# Nanobody mutations against a viral resolvase/invertase-type recombinase domain

The target is a viral resolvase/invertase-type recombinase catalytic domain-containing protein.

Target sequence: MATKSPTTRSLELLRSRGYTVAVVERSSSFNGVFRRHDLWNIGDLLAIRRDEIMLVQVTSAPNVSSRIKKIKESEYIGAIRESGMLVFVHGWGKKVNGRYECREVDLS

Starting nanobody, numbered sequentially along the chain: QVQLVESGGGLVQAGGSLRLSCAASGSTISDDVVGWYRQAPGKQRELVAAIVSNGATIYADSVKGRFTLSRDNAKNTVYLQMNSLKPEDTAVYYCNVITKRSYWGQGTQVTVSS

Backbone model:
Amino acid sequence: MATKSPTTRSLELLRSRGYTVAVVERSSSFNGVFRRHDLWNIGDLLAIRRDEIMLVQVTSAPNVSSRIKKIKESEYIGAIRESGMLVFVHGWGKKVNGRYECREVDLS
Amino acid sequence: QVQLVESGGGLVQAGGSLRLSCAASGSTISDDVVGWYRQAPGKQRELVAAIVSNGATIYADSVKGRFTLSRDNAKNTVYLQMNSLKPEDTAVYYCNVITKRSYWGQGTQVTVSS
Repeated sequence: MATKSPTTRSLELLRSRGYTVAVVERSSSFNGVFRRHDLWNIGDLLAIRRDEIMLVQVTSAPNVSSRIKKIKESEYIGAIRESGMLVFVHGWGKKVNGRYECREVDLS
Repeated sequence: QVQLVESGGGLVQAGGSLRLSCAASGSTISDDVVGWYRQAPGKQRELVAAIVSNGATIYADSVKGRFTLSRDNAKNTVYLQMNSLKPEDTAVYYCNVITKRSYWGQGTQVTVSS
């Protein structure tokens, strides 16, 4: 079977916790014209549950530190927090036993 | 600087419909996240629905199948169509847009009588 993407793994994880989740990041290019469709260049998923609103950046485990830095330096992080959103990074990695695990970092 | 004006609230009987509008001025919001929130007296504000830049929508479980979010980019406006309204939907409804700053409208009252 094809290997699940980190984004799919986070989507399944969050849904298993009772979140309603939408994929909000998309990148596209078209013959020399680039359009940025990612949400503030910070998040891949938007998740809600009751009164929680969560923006999640999904990456591989080796890239977690660089993504944390990117989020902390974003011009949008202040506005995201002011709107009451939580901000998380999910870092997916494969353990020696072949199972995947998620490192979750709260940047709210 | 973005200014948001909500409209379309009012008094409606249970089972009825309303359409809320969030009209933006001062900047185009077509590439932004637009959220509708509601707050009833004595309750926490909750996200009802949001539309993101790629056109994806997300709805709270309590309103799925009854509420529909849409965007009219030519009018720089987002709509919340509310069908099959229940007394539990009674609240002030707020529009929120996130750019480099968080912007909120003044709110519009929705009252659903039984």

All structures and outcomes here are computed predictions of the binding interface, not measurements.

## N54R

The binder's Asn54, in CDR2, hydrogen-bonds to the backbone of target Val23. Would ordering N54R give us a better predicted binder than the starting design?

No, a worse one, and the starting design remains the parent. The variant has no reliable modelled pose. Target Arg26 lies nearby, so a long, positive arginine may be repelled.

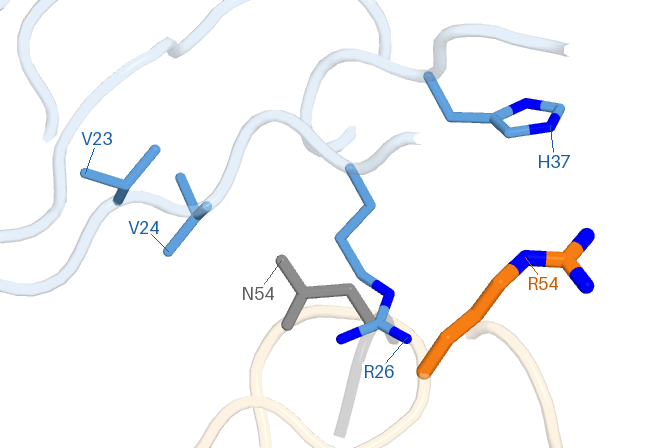
N54R near target Val23, Arg26 and His37, with the old side chain gray, the new one orange and target residues blue. In every panel, a dashed line is a polar contact in that particular model; the text goes by what most predictions agree on, which may be fewer bonds.

## I58L

The binder's Ile58, in CDR2, rests on target Thr20, Val21, Ala22, Leu46 and Ile48. Would I58L make predicted binding worse or better?

Neither, so the parent stays. Leucine loses Val21 but keeps the other contacts. This largely nonpolar patch apparently accepts a differently branched hydrocarbon of the same size.

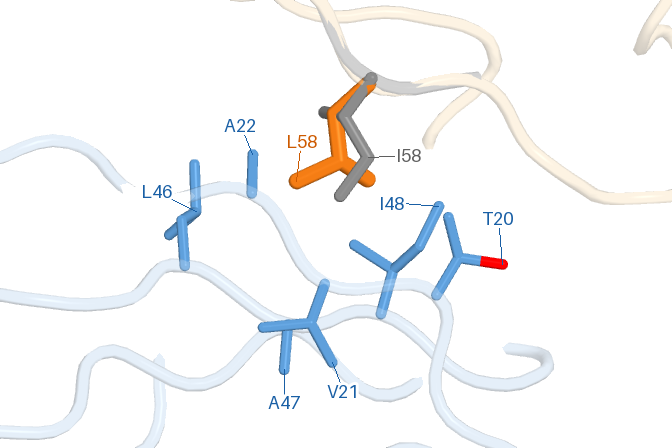
I58L beside target Thr20, Val21, Ala22, Leu46 and Ile48.

## S53I and I98P

In the binder, Ser53 of CDR2 has no lasting target contact, while Ile98 of CDR3 lies against target Trp40, Ala79, Ser83 and Met85. Is S53I with I98P deleterious to predicted binding?

Yes, and the pair is dropped. No convincing complex emerges. Proline constrains the backbone and lacks an amide hydrogen, which could distort CDR3, but S53I may share the blame.

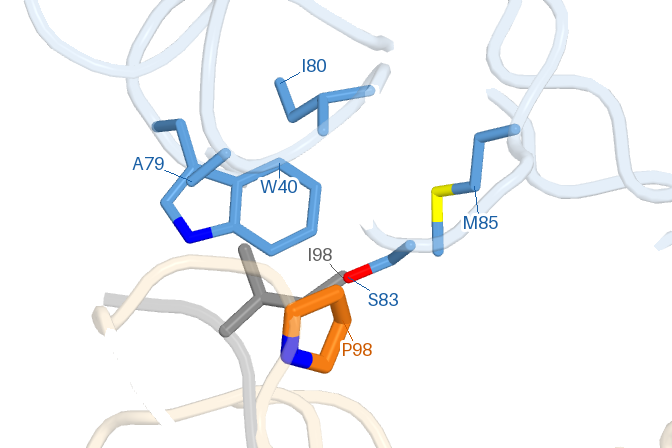
I98P, laid onto the parent's pose, near target Trp40, Ala79, Ser83 and Met85.

## N54T, Y59F and S102R

The binder's Asn54 bonds to the backbone of target Val23, its Tyr59 in CDR2 grazes target Thr20 and Ile48, and its Ser102 in CDR3 hydrogen-bonds to target Ser83. If we introduce N54T, Y59F and S102R, should we expect improvement?

No, expect a decline, so the parent stays. The variant's placement is uncertain. Arginine may be too bulky beside the target helix bearing Ser83, though its effect is not isolated.

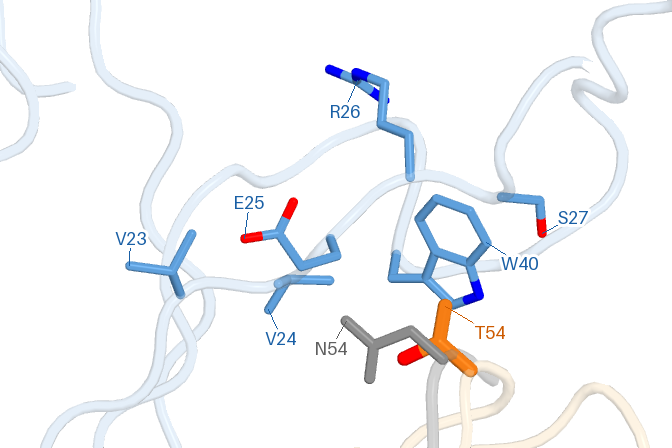
N54T near target Val23, Val24 and Arg26.

## I98L and K100P

The binder's Ile98 sits against target Trp40 and its neighbours. Its Lys100, also in CDR3, lies along target Glu75 and Tyr76, forming a salt bridge with Glu75. With I98L and K100P, would the binder be predicted to hold on more firmly?

No, less firmly, and neither mutation is kept. There is no trustworthy pose. Proline cannot form the salt bridge and may bend the loop, although leucine could also fit poorly.

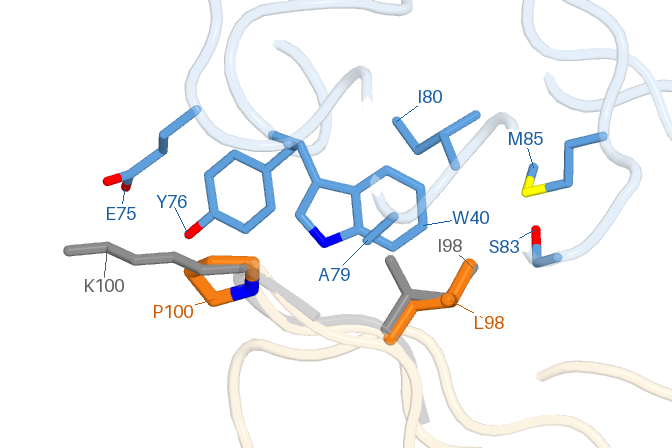
I98L and K100P near target Trp40, Glu75, Tyr76 and Ser83.

## I98T

The binder's Ile98 touches target Trp40, Ala79, Ser83 and Met85. Would ordering I98T alone give us a better predicted binder?

No, an equivalent one, so isoleucine stays. Threonine keeps Trp40 and Ala79 but loses the rest, and binder Ser102 loses its hydrogen bond to target Ser83. Those contacts seem dispensable here. Threonine branches at the beta carbon like isoleucine, which may preserve the essential fit.

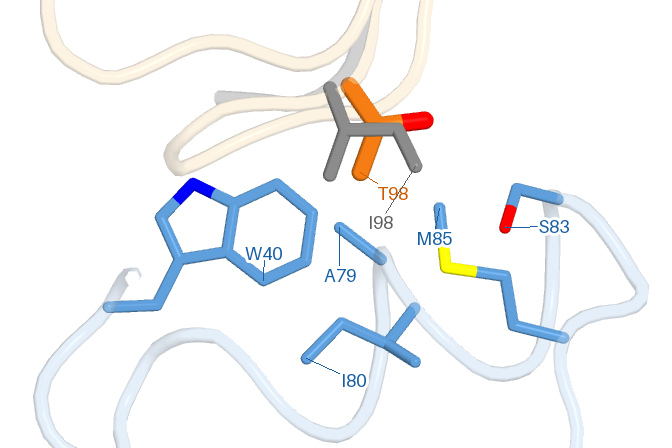
I98T beside target Trp40, Ala79, Ser83 and Met85.

## V33I, T99N and S102R

The binder's Val33, in CDR1, meets target Leu39 and Trp40. In CDR3, its Thr99 brushes target Trp40, Tyr76 and Ala79, and its Ser102 bonds to target Ser83. Would V33I, T99N and S102R together make predicted binding worse or better?

Worse, and all are discarded. The model finds no dependable arrangement. S102R now appears in two losing variants, which casts suspicion on it without proving it responsible.

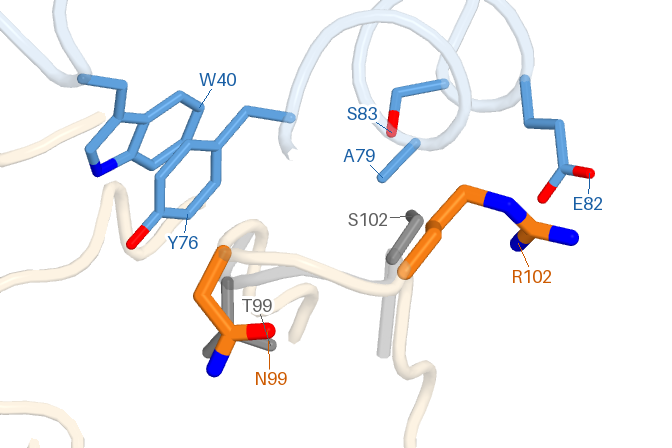
S102R and T99N near target Tyr76, Ala79, Glu82 and Ser83.

## V33A, V52I and I98R

The binder's Val33 and Ile98 both contact target Trp40, while its Val52, in CDR2, leans on target Val24. Is the combination of V33A, V52I and I98R deleterious to predicted binding?

Yes, so the parent stays. No pose is well supported. Alanine removes nonpolar surface near target Trp40 and arginine brings a charge to the same patch. Either could hurt, as could the extra bulk at binder position 52.

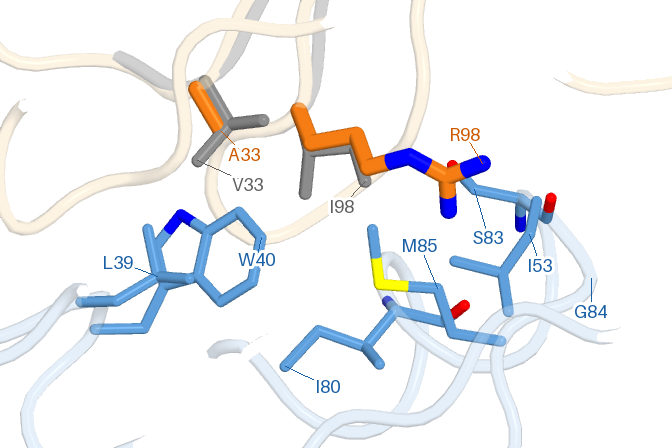
I98R and V33A, laid onto the parent's pose, near target Leu39, Trp40 and Met85.

## N54D, A56V and S102V

The binder's Asn54 bonds to the backbone of target Val23, which its CDR2 neighbour Ala56 just reaches. Binder Ser102 bonds to target Ser83. If we introduce N54D, A56V and S102V, should we expect improvement?

Yes, improvement is expected, and this variant becomes the parent. Binder Val102 packs against target Ala79, Glu82 and Ser83. Binder Asp54 has no persistent contact, Val56 only skims target Val23 and Val24, and Ile98 loses target Met85. Nonpolar packing on the helix plausibly outweighs the lost hydrogen bonds, but no single mutation can be credited.

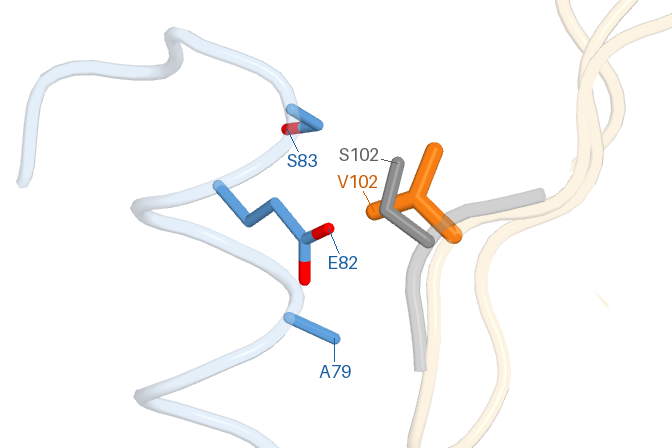
S102V beside target Ala79, Glu82 and Ser83.

## D31E

The binder's Asp31, in CDR1, makes no stable contact with the target. With D31E, would the binder be predicted to hold on more firmly?

No, about as firmly, so aspartate stays. Glutamate finds no steady partner either. Lengthening a side chain with the same charge probably matters little at the edge of the interface.

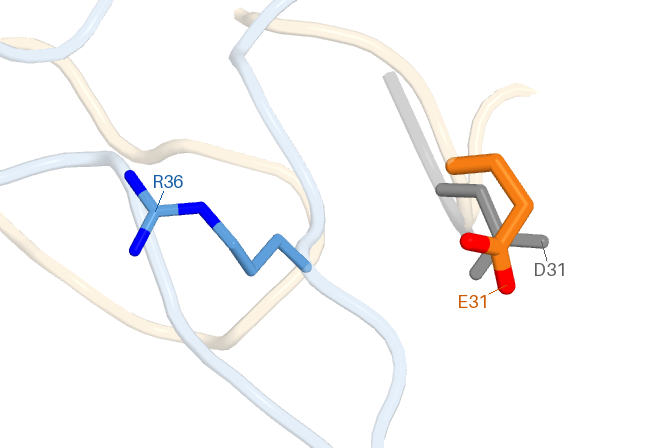
D31E near target Arg36.

## K100D

The binder's Lys100 lies along target Tyr76 and pairs with target Glu75. Would ordering K100D give us a better predicted binder?

No, a far worse one, and lysine stays. The variant cannot be placed with confidence. Aspartate likely replaces attraction to Glu75 with repulsion, and it lacks the long hydrocarbon stem that rests against Tyr76.

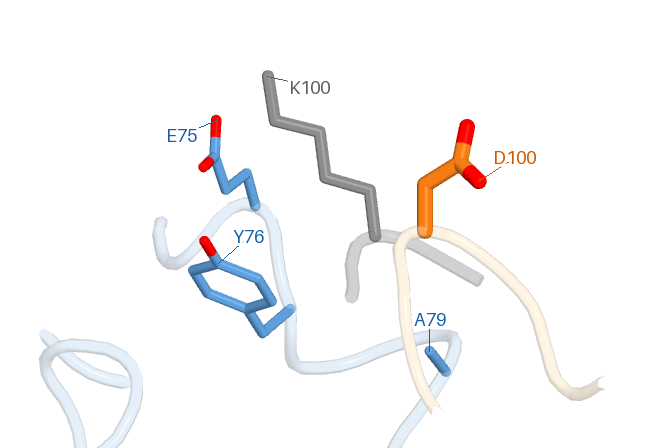
K100D near target Glu75, Tyr76 and Ala79.

## V33F

The binder's Val33 contacts target Leu39 and Trp40. Would V33F make predicted binding worse or better?

Far better, and this variant becomes the parent. Phenylalanine packs on target Trp40 and Met85, though Leu39 drops out of contact. Binder framework residue Gln44 also comes to touch target Asp51. The broad, flat ring probably fills a hydrophobic space that valine leaves partly empty.

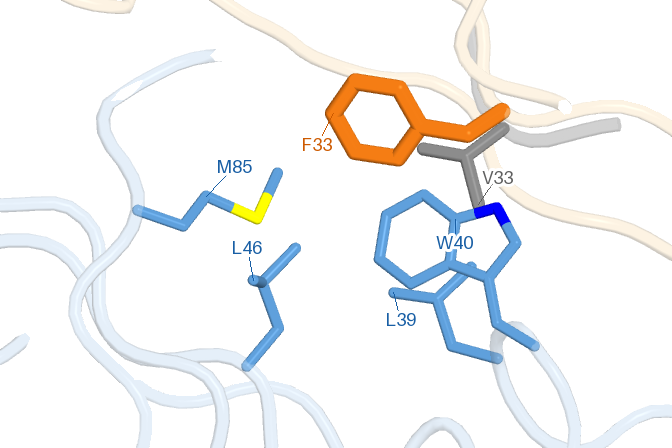
V33F beside target Leu39, Trp40, Leu46 and Met85.

## F33I

The binder's Phe33 now lies against target Trp40 and Met85. Is F33I deleterious to predicted binding?

Yes, severely, so phenylalanine stays. The model no longer settles on a pose. Isoleucine is also hydrophobic, which suggests that the ring's shape and reach matter. Size alone is an incomplete explanation, since the smaller valine does support a pose.

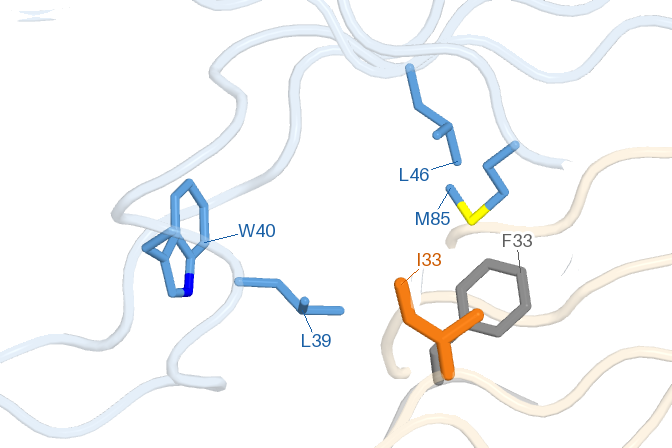
F33I near target Leu39, Trp40, Leu46 and Met85.

## I58K and T99Q

The binder's Ile58 covers the patch around target Ala22, Leu46 and Ile48, while its Thr99 lightly touches target Trp40, Tyr76 and Ala79. If we introduce I58K and T99Q, should we expect improvement?

No, expect a steep decline, and the parent stays. No credible pose results. Burying lysine's charge on a patch that accepts isoleucine or leucine is the likelier cause, though T99Q is not tested separately.

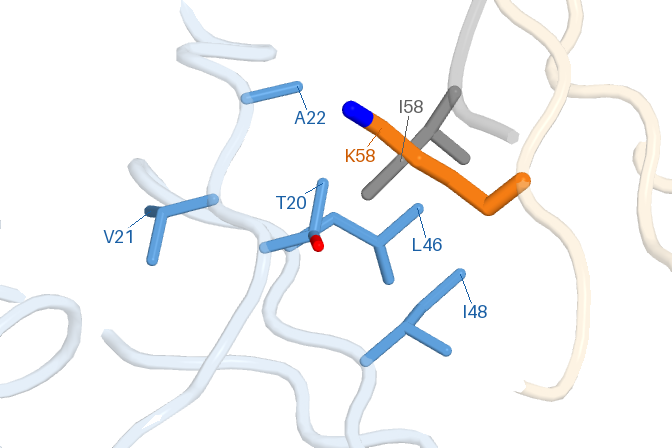
I58K near target Thr20, Val21, Ala22, Leu46 and Ile48.

## I98H and K100R

In this parent, binder Ile98 packs on target Trp40, Ala79 and Ser83 and makes a backbone hydrogen bond to Trp40. Binder Lys100 contacts target Glu75 and Tyr76. With I98H and K100R, would the binder be predicted to hold on more firmly?

No, much less firmly, and both are dropped. Histidine touches target Trp40 and Met85 and hydrogen-bonds to Ser83, but loses Ala79 and the backbone bond. Arginine keeps lysine's contacts, including the salt bridge. That points toward a poor fit for the polar ring, without clearing arginine.

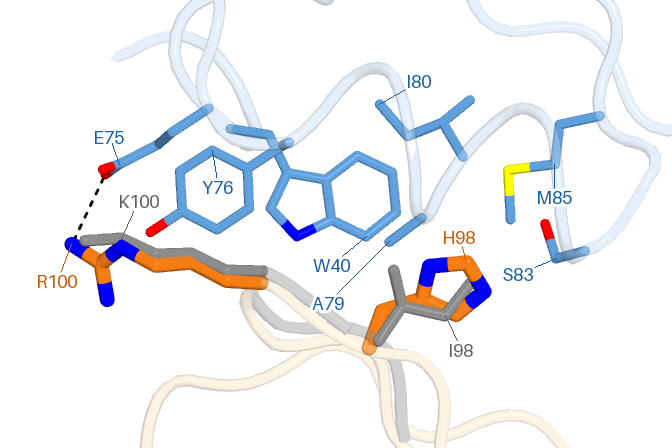
I98H and K100R beside target Trp40, Glu75, Tyr76, Ser83 and Met85.

## V52T and S53D

The binder's Val52 now rests on target Val24 and Leu39, while its Ser53 has no regular partner. Would ordering V52T with S53D give us a better predicted binder?

Yes, a better one, which becomes the parent. Threonine, shaped much like valine, keeps the same packing. Aspartate hydrogen-bonds to target His37, and binder Phe33 gains target Leu46. In this model binder Asp54 also forms a salt bridge with target Arg26. An acidic CDR2 seems to suit this basic patch, though the two mutations' contributions are not separated.

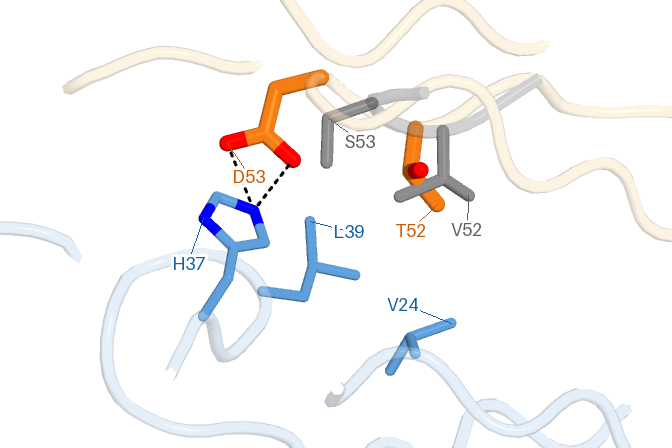
V52T and S53D beside target Val24, His37 and Leu39.

## V102T

The binder's Val102 sits on target Ala79, Glu82 and Ser83. Would V102T make predicted binding worse or better?

Worse, so valine stays. Threonine loses target Ser83, and binder Ile98 loses its backbone bond to target Trp40. Because the side chains are nearly the same shape, the result suggests that this spot prefers a methyl group to a hydroxyl.

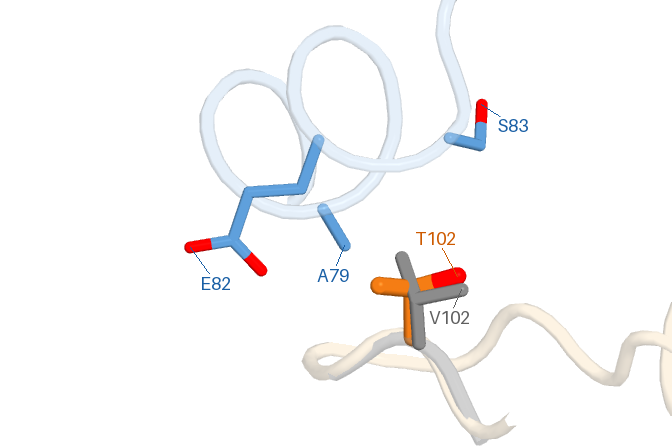
V102T beside target Ala79, Glu82 and Ser83.

## D53Y

The binder's Asp53 hydrogen-bonds to target His37. Is D53Y deleterious to predicted binding?

Yes, strongly, and aspartate stays. Tyrosine lies against target Arg26 instead, and binder Thr52 loses target Leu39. Since serine is tolerated here without the His37 bond, the ring's bulk probably adds to the cost of losing that bond and the negative charge.

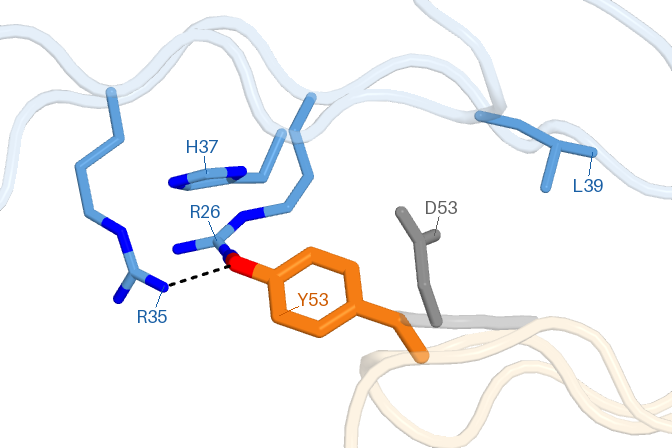
D53Y near target Arg26, His37 and Leu39.

## F33L, T57S and K100R

The binder's Phe33 now reaches target Leu39, Trp40, Leu46 and Met85. Its Thr57, in CDR2, grazes target Ala22, and its Lys100 meets target Glu75 and Tyr76. If we introduce F33L, T57S and K100R, should we expect improvement?

No, expect a large decline, so the parent stays. Leucine keeps only Trp40, serine still grazes Ala22, and arginine retains the Glu75 salt bridge but loses Tyr76. Binder Ile98 gains target Ile80, while binder framework residues Tyr37 and Gln44 lose target Ile53 and Asp51, respectively. Removing the ring is a likely cause, in line with F33I, but the other mutations may contribute.

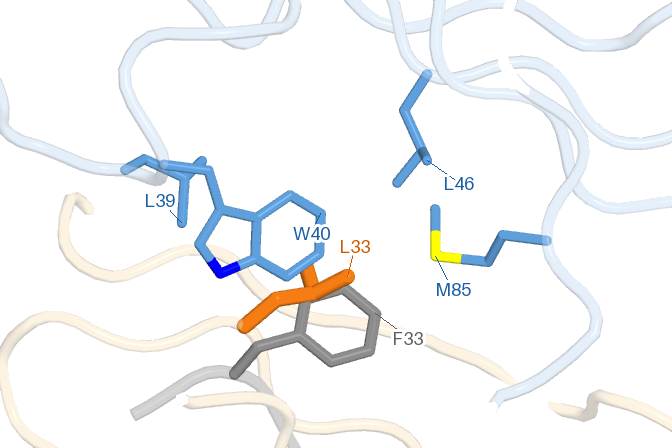
F33L beside target Leu39, Trp40, Leu46 and Met85.

## What this target wants from a binder

The best design carries V33F, V52T, S53D, N54D, A56V and S102V. Its modelled interface is confident, and it is predicted to bind far better than the starting nanobody.

Final sequence: QVQLVESGGGLVQAGGSLRLSCAASGSTISDDFVGWYRQAPGKQRELVAAITDDGVTIYADSVKGRFTLSRDNAKNTVYLQMNSLKPEDTAVYYCNVITKRVYWGQGTQVTVSS

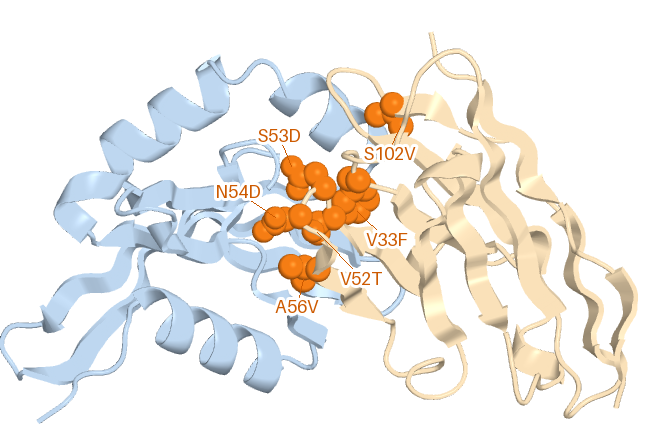
The final complex, with the target pale blue, the binder pale orange and side chains that differ from the start as orange spheres.

Above all, the predictions favor phenylalanine at binder position 33, against target Leu39, Trp40, Leu46 and Met85. They also favor isoleucine or leucine at binder position 58, on the patch around target Ala22 and Ile48. Framework residues extend the interface, with binder Tyr37 and Leu47 on target Ile53 and binder Asp61 bonding to target Thr20.

In CDR3, they favor a beta-branched residue at 98 beside target Trp40, lysine at 100 facing target Glu75, and nonpolar valine at 102 on the target helix. In CDR2, they favor compact threonine or valine at 52 and aspartates at 53 and 54 facing target His37 and Arg26, though both aspartates arrive with other mutations.

Single mutations argue against isoleucine at binder position 33, tyrosine at 53, arginine at 54, aspartate at 100 and threonine at 102. Proline in CDR3, positive charges at 58, 98 or 102, histidine at 98 and arginine at 100 appear only in losing combinations, so the predictions give weaker grounds for avoiding them.